Designing an antibody Fv against ribosomal protein S20

A tyrosine on a helix, with leucines and isoleucines nearby, marks this site on ribosomal protein S20 from an unclassified Microvirus. The sequence used may be a single domain of the protein. Nothing here comes from a binding experiment: every structure and outcome is predicted.

Target: MRNNIKKTKLNSVNKQKITIFVSQKQKQMIQNNNINHKKLIRAKQLVTQVYKQIIQLQLKGLPTNNTLLTKLNNALRLETHYQKYSLIPKY

Starting Fv: VH: EVQLVESGGGLVQPGGSLRLSCAASGYTNSEGRMNWVRQAPGKGLEWMGWIPLGGGTGIYADSVKGRFTFSLDTSKSTAYLQMNSLRAEDTAVYYCARPGKHPVLSYWGQGTLVTVSS VL: DIQMTQSPSSLSASVGDRVTITCKASQNIFKFLAWYQQKPGKAPKALIYSASNLQSGVPYRFSGSGSGTDFTLTISSLQPEDFATYYCQQQLNNPYTFGQGTKVEIK

Folding the sequences together gives this model.
């Protein structure tokens, strides 16, 4: 009787610790997703900014420089990366 | 309204020369590029090059580099295409074209036919 | 040089059909792509700039999509006046090459 009570109480404490650990993991996952989502938005903004800069040069008859093309490629890689690690569907 | 009108096409013998004109009218600015595009009979469009409307060196496709020269007369709002050492494969309708607000050739002339034949 | 390959070279379709034309670049051109319509005996007309933006005055049944190397022009409901040849053009680097064209014939 006494040993069964202690064993049952120990199992309940273990269940409570597992529940707390799972809740902490869920909270960390939500925060990481929010950070990645904000970085995705920033990457999309940067892609848009660099496209506009290149287009303005083209409309003025000026050459596109490799610095802007590199910047565009890097911004697109960042967008792809954070799209992969974001829970927001891509449409 | 921007309008482009090509002129100077006609029949010329192989090895000959011809100068085409592209007169621009309406609201134009000194920014951008005047493009030259040709189309052989029954064929697709071929980009030949462009010249900056603010002045400077033209950029040429390999098929015409060294034989064709782009130039401008800003006082007449006219671009020129000087064609030398003409060959049968240069037979085409020749267009001038330029962008407007957006990165696409929004303004085209009606085209002028150049026939290179004996 | 960046080569632009269109598919198909020609097609026949009925009024009201959805028509899809593809354009493939030999290397990444991002969204630096334009689409043109040309009717027989006329100069080309601009349809789409920057891969997906509709030029002013172009009917909404025309749309463009894609980025990188694979691009699509779609006509959602083909009309008799859409009988024409369609060209893509890359606008990233010299030479600013055109595709070979796609001829659309109305049945």
């Amino acid at each position: 009787m006494r040993n069964n009570i202690k064993k049952t109480k120990l199992n309940s404490v273990n269940k409570q610790k597992i529940t707390i650990f799972v809740s902490q993991k869920q909270k960390q996952m939500i925060q990481n997703n929010n950070i990645n989502h904000k970085k995705l938005i920033r990457a999309k903004q940067l892609v848009t900014q660099v496209y506009k800069q290149i287009i303005q040069l083209q409309l003025k008859g000026l050459p596109t420089n490799n610095t802007l093309l590199t910047k565009l490629n890097n911004a697109l890689r960042l967008e792809t990366h954070y799209q992969k690690y974001s829970l927001i569907p891509k449409y | 309204e921007v309008q482009l009108v090509e002129s100077g096409g006609g029949l010329v013998q192989p090895g000959g020369s011809l100068r085409l004109s592209c007169a621009a009218s309406g609201y134009t600015n000194s920014e951008g590029r005047m493009n030259w595009v040709r189309q052989a009979p029954g064929k697709g469009l071929e980009w030949m090059g462009w010249i900056p409307l603010g002045g400077g060196t033209g950029i040429y496709a390999d098929s015409v580099k060294g034989r064709f020269t782009f130039s401008l007369d800003t006082s007449k709002s006219t671009a020129y295409l000087q064609m030398n050492s003409l060959r049968a494969e240069d037979t085409a309708v020749y267009y001038c074209a330029r962008p407007g607000k957006h990165p696409v050739l929004s303004y085209w002339g009606q085209g002028t036919l150049v026939t290179v034949s004996s | 040089d960046i080569q632009m390959t269109q598919s198909p070279s020609s097609l026949s379709a009925s009024v009201g059909d959805r028509v899809t034309i593809t354009c493939k670049a030999s290397q990444n051109i991002f969204k630096f792509l334009a689409w043109y319509q040309q009717k027989p005996g006329k100069a080309p007309k601009a349809l789409i700039y920057s891969a997906s933006n509709l030029q002013s005055g172009v009917p909404y049944r025309f749309s463009g999509s894609g980025s990188g190397t694979d691009f699509t022009l779609t006509i959602s409901s083909l009309q008799p006046e859409d009988f024409a040849t369609y060209y893509c053009q890359q606008q990233l680097n010299n030479p600013y090459t055109f595709g070979q064209g796609t001829k659309v014939e109305i049945k």

HC and LC denote the antibody's heavy and light chains, and numbering is sequential along each chain.

In the starting model, LC Phe30, Lys31 and Phe32 surround that tyrosine, target Tyr51. The LC Gln91 backbone hydrogen-bonds to target Gln58. HC Pro103 and Pro99 meet target Ile55 and Leu59, while HC Glu31, Gly32 and Arg33 follow the target from Lys60 to Leu62. Each design adds mutations to the incumbent, the best design so far.

1. What happens with HC R33K and LC F32Y? The calculation strongly disfavors them and finds no reliable binding pose. In the incumbent, HC Arg33 hydrogen-bonds to the backbone of target Leu62, and LC Phe32 nestles among target Tyr51, Ile54, Gln58 and Leu72. Lysine may not reproduce that bond, or the added hydroxyl may suit a largely nonpolar patch poorly.

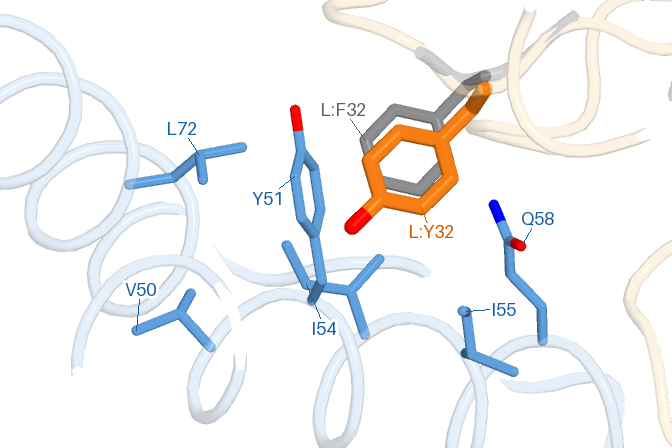
LC F32Y near target Tyr51, Ile54, Gln58 and Leu72, with the old side chain gray, the new one orange and target residues blue. Here and below, any dashes link polar atoms that lie close in one sampled model; the text goes by what most predictions agree on, which may be fewer bonds.

2. How does LC F30Y/Q55H/N93T fare? It is favored and becomes the incumbent. LC Tyr30 keeps the phenylalanine's contacts with target Tyr51, Leu72, Asn73 and Leu76, reaches Leu69, and hydrogen-bonds to Asn73. The other mutated positions have no stable hold on the target, so the tyrosine is the likeliest contributor, though it is not tested alone.

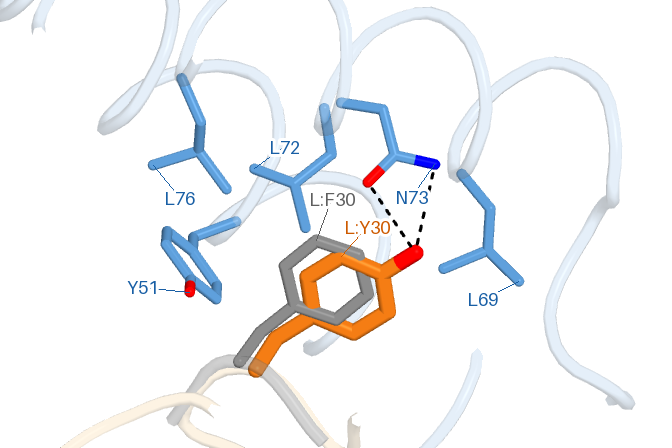
LC F30Y among target Tyr51, Leu69, Leu72, Asn73 and Leu76.

3. What comes of HC E31D with LC L92K? The pair is strongly disfavored, and no dependable pose emerges. HC Glu31 only grazes target Leu59 and Lys60 in the incumbent, as LC Leu92 does target Gln58 and Leu69. Such light contacts explain little, although a shorter acid or a new charge beside a leucine could be costly.

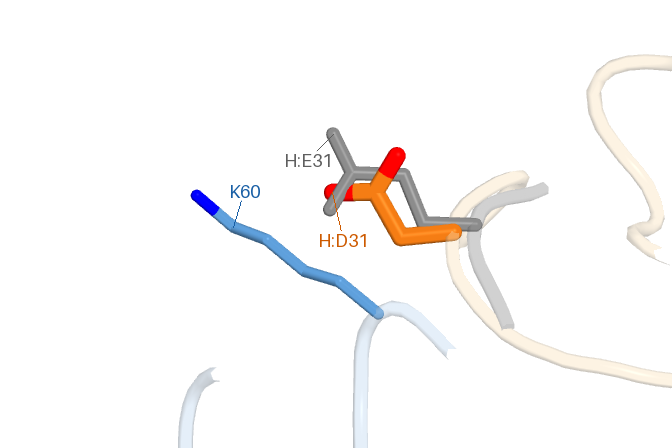
HC E31D near target Lys60, with the variant laid onto the earlier pose.

4. Where do HC P99F and LC Q91N lead? The calculation favors them, and both are carried forward. HC Phe99 lies against target Leu59, as the proline did, perhaps offering more nonpolar surface. LC Asn91 keeps the bond to target Gln58, which comes from its backbone. HC Gly32 regains its backbone bond with target Lys60, while LC Tyr30 loses its packing against target Asn73.

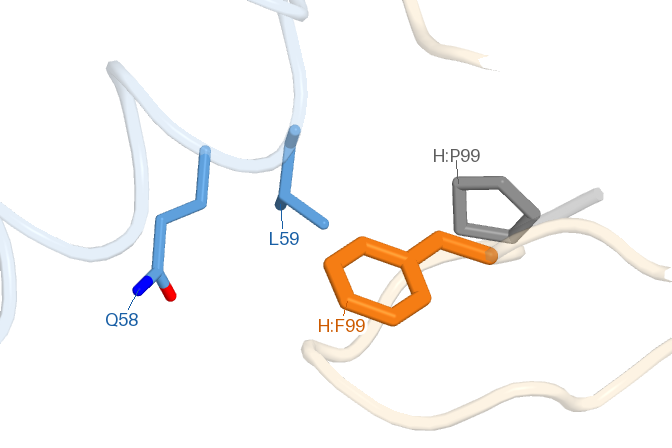
HC P99F beside target Gln58 and Leu59.

5. What about HC G32S/P103K with LC L92V? This design is heavily disfavored, and its placement is uncertain. HC Gly32 pairs backbones with target Lys60, where a side chain might intrude. Replacing HC Pro103 would bring a charge toward nonpolar target Ile55, and valine shortens LC Leu92, which skims target Leu69. Any of these could be responsible.

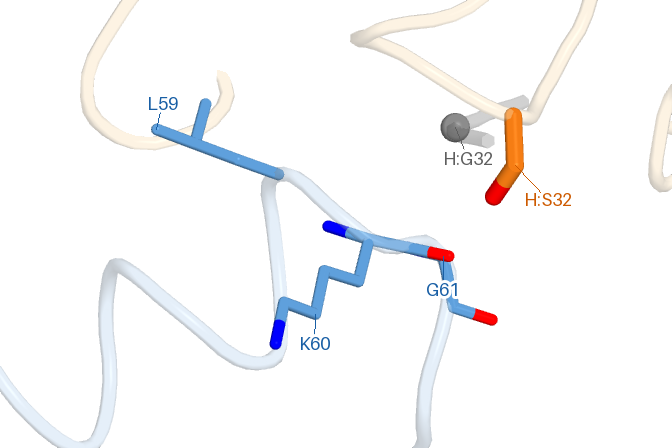
HC G32S near target Leu59, Lys60 and Gly61, with the variant laid onto the earlier pose.

6. How do HC L53I and LC K31L compare with the incumbent? They are disfavored by the calculation. LC Leu31 preserves both the lysine's packing against target Tyr51 and its backbone hydrogen bond to that residue. HC position 53 has no lasting target contact either way, so the contacts leave this loss unexplained.

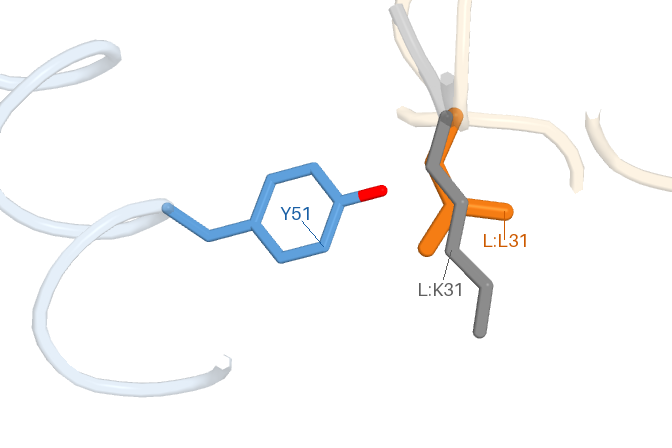
LC K31L beside target Tyr51.

7. What follows from HC E31Q with LC Y30M/L92T? The calculation strongly disfavors the combination and cannot settle on a pose. Glutamine removes the charge of HC Glu31 beside target Lys60. Methionine replaces the ring lying against target Tyr51, Leu72 and Leu76, and threonine puts a polar group near target Leu69. Each plausibly weakens the fit.

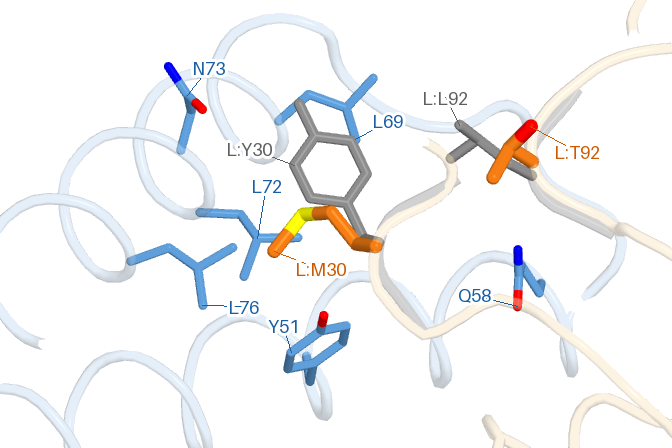
LC Y30M/L92T near target Tyr51, Leu69, Leu72 and Leu76, with the variant laid onto the earlier pose.

8. How does the model respond to HC F99K with LC K31R/L92I? Again the design is strongly disfavored, with no trustworthy pose. A charged lysine seems a poor substitute for HC Phe99 against target Leu59. The LC mutations look milder, but they reshape side chains near target Tyr51 and Leu69 and cannot be cleared.

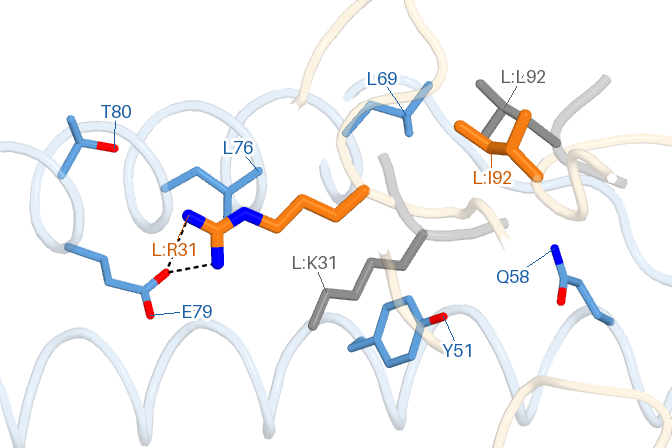
LC K31R/L92I with target Tyr51, Gln58, Leu69 and Glu79.

9. What is the effect of HC G32N with LC Y30F/K31R? These are strongly disfavored too, leaving the pose unresolved. Phenylalanine at LC position 30 was compatible with the starting pose. Suspicion therefore falls more on crowding where HC Gly32 meets target Lys60, or on the bulkier LC Arg31 beside target Tyr51.

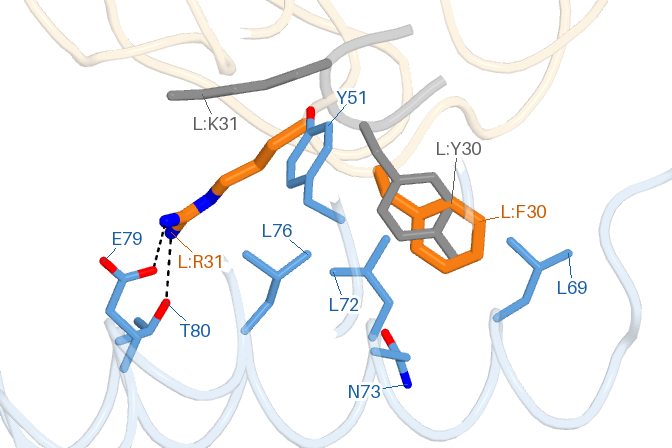
LC Y30F/K31R with target Tyr51, Leu72, Leu76 and Glu79.

10. What does LC Y30L/N91T do? The calculation disfavors it by a wide margin. LC Leu30 still touches target Leu72 and Leu76 but loses Tyr51, whereas LC Thr91 keeps the backbone bond to target Gln58. This suggests that a broad aromatic ring spans the patch better than leucine does, though the threonine may share the blame.

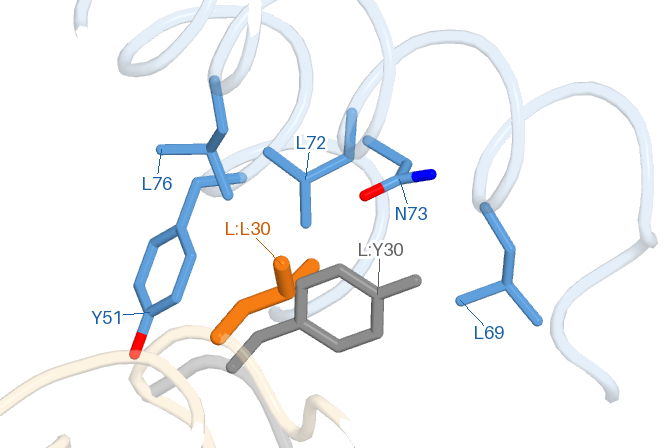
LC Y30L with target Tyr51, Leu72 and Leu76.

11. How do HC T57D and LC P95L turn out? They are favored and join the incumbent. Neither position holds the target before or after, but the interface shifts. HC Trp50 and LC Asn94 now meet target Pro63, and that asparagine hydrogen-bonds to the backbone of target Thr64. HC Phe99 leaves target Leu59. Removing the proline may let neighboring LC Asn94 reposition, an indirect effect that the paired mutations cannot confirm.

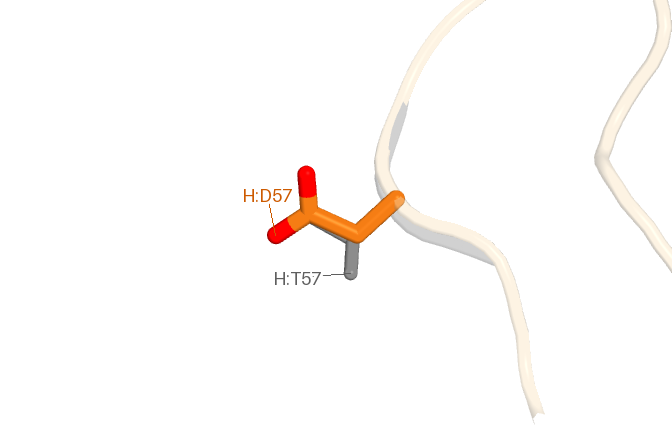
HC T57D, with the old binder laid onto the new pose and no target residue close enough to draw.

12. What results from LC Y30R/F32H/L92T? It is strongly disfavored by the calculation. LC Arg30 forms a salt bridge with target Glu79 and hydrogen bonds to target Thr48 and the Lys44 backbone, but gives up Leu76. LC His32 loses target Ile54, and LC Thr92 trades target Leu69 for Tyr51. HC Pro103 also leaves target Ile55. The new polar bonds apparently do not repay the disrupted nonpolar packing.

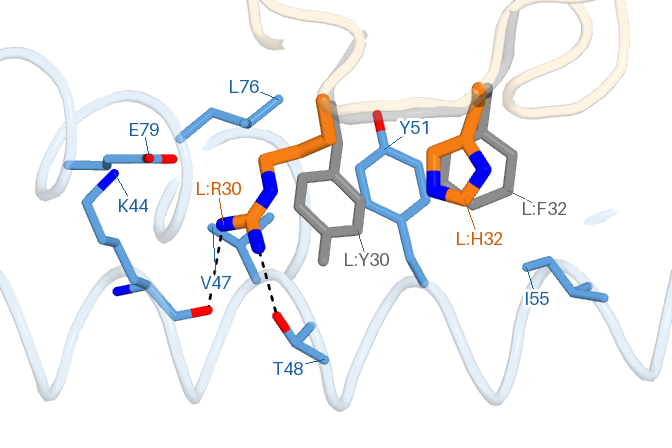
LC Y30R/F32H near target Lys44, Thr48, Tyr51 and Glu79, with the old binder laid onto the new pose.

13. What happens when HC L53I/G58A accompanies LC K31L? The calculation is indifferent, so the incumbent stays. Neither HC position engages the target, though HC Phe99 returns to target Leu59. LC Lys31 no longer has a stable contact in the incumbent, and leucine merely brushes target Tyr51. The shifted interface may explain why the loss in design 6 does not recur.

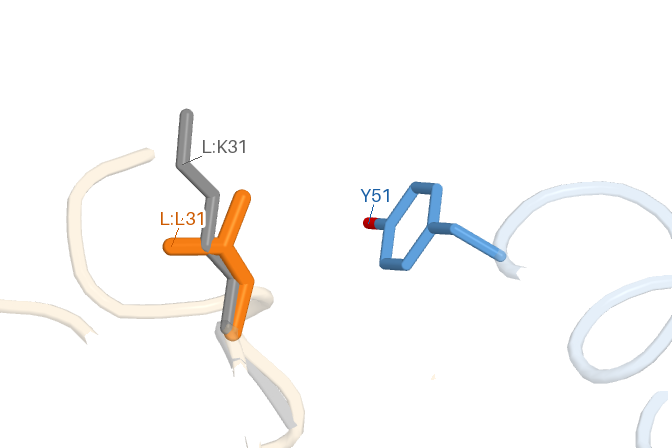
LC K31L next to target Tyr51.

14. How is LC Y30R/L92W/N94I judged? It is sharply disfavored. LC Arg30 hydrogen-bonds to target Asn73 but loses Val47, while LC Trp92 covers target Leu69 and Leu72. LC Ile94 abandons target Pro63 and Thr64, and HC Trp50 also loses that proline. Giving up both the aromatic ring and the hold on this loop may outweigh the added contacts.

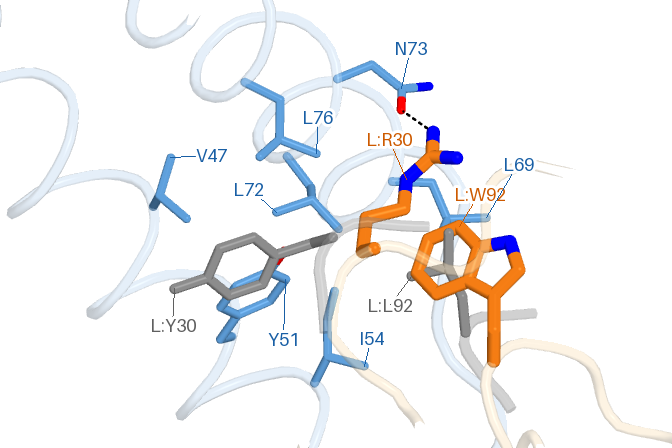
LC Y30R/L92W among target Val47, Tyr51, Leu69, Leu72 and Asn73.

15. What do HC S106A and LC K31L bring? They are neither favored nor disfavored, and are not kept. HC position 106 makes no consistent target contact, and LC Leu31 again only skims target Tyr51. Both positions appear peripheral in this pose.

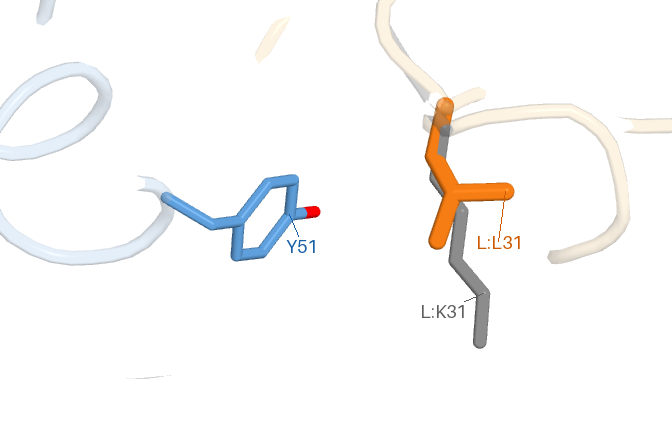
LC K31L alongside target Tyr51.

16. What of HC W50L with LC S50I/N94Q? The calculation rates this about level with the incumbent, which remains. HC Leu50 loses target Pro63, while LC Gln94 keeps it but drops the bond to target Thr64. LC Ile50 exchanges the serine's hydrogen bond to target Tyr51 for packing against target Ile55, and LC Tyr30 moves from target Val47 to Leu69 and Leu72. Gains may offset losses, and the Thr64 bond seems dispensable here.

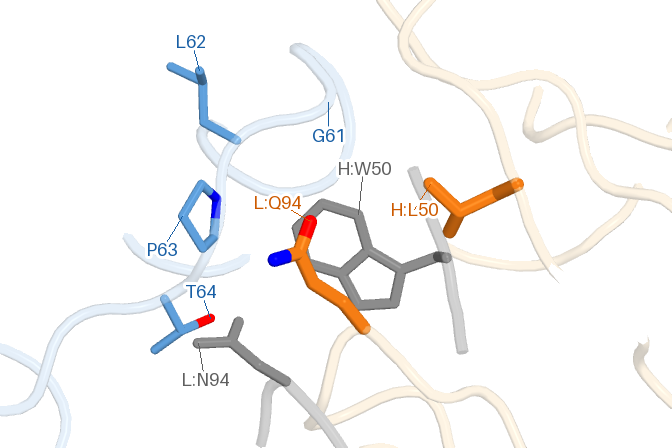
LC N94Q and HC W50L near target Gly61, Leu62, Pro63 and Thr64.

Design 11 is the best overall, carrying HC T57D/P99F and LC F30Y/Q55H/Q91N/N93T/P95L. The calculation strongly favors it over the start and predicts its interface with confidence.

Final Fv: VH: EVQLVESGGGLVQPGGSLRLSCAASGYTNSEGRMNWVRQAPGKGLEWMGWIPLGGGDGIYADSVKGRFTFSLDTSKSTAYLQMNSLRAEDTAVYYCARFGKHPVLSYWGQGTLVTVSS VL: DIQMTQSPSSLSASVGDRVTITCKASQNIYKFLAWYQQKPGKAPKALIYSASNLHSGVPYRFSGSGSGTDFTLTISSLQPEDFATYYCQQNLTNLYTFGQGTKVEIK

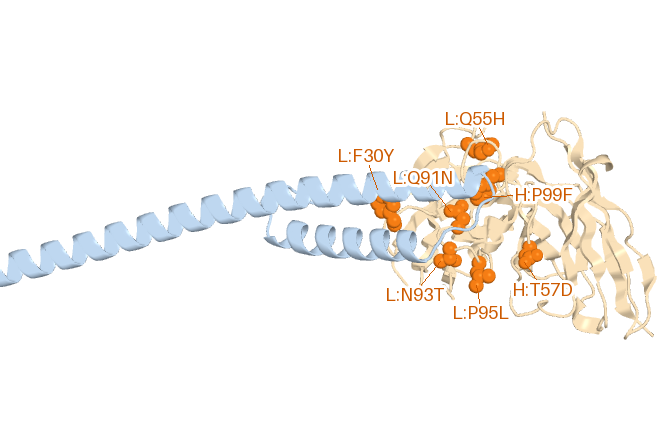
The final complex, with the target pale blue, the binder pale orange and side chains that differ from the start as orange spheres.

What does this target want from a binder? The predictions favor aromatic rings around target Tyr51: LC Tyr30 toward target Val47 and Leu76, and LC Phe32 toward target Ile54 and Ile55. They also favor nonpolar side chains nearby, with LC Leu92 at target Leu69, HC Pro103 at target Ile55 and HC Phe99 at target Gln58.

Further along, the favored model relies on backbone hydrogen bonds. The LC Asn91 backbone bonds to target Gln58, HC Gly32 pairs with target Leu59 and Lys60, and HC Arg33 reaches the backbone of target Leu62. An acid, HC Glu31, lies against target Lys60. HC Trp50 and LC Asn94 cover target Pro63, although these contacts appear negotiable.

The predictions argue against losing the ring at LC position 30, enlarging HC Gly32, replacing LC Leu92, or trading nonpolar packing for charge. Because every design combines mutations, these are patterns across designs, and no single mutation's effect is established.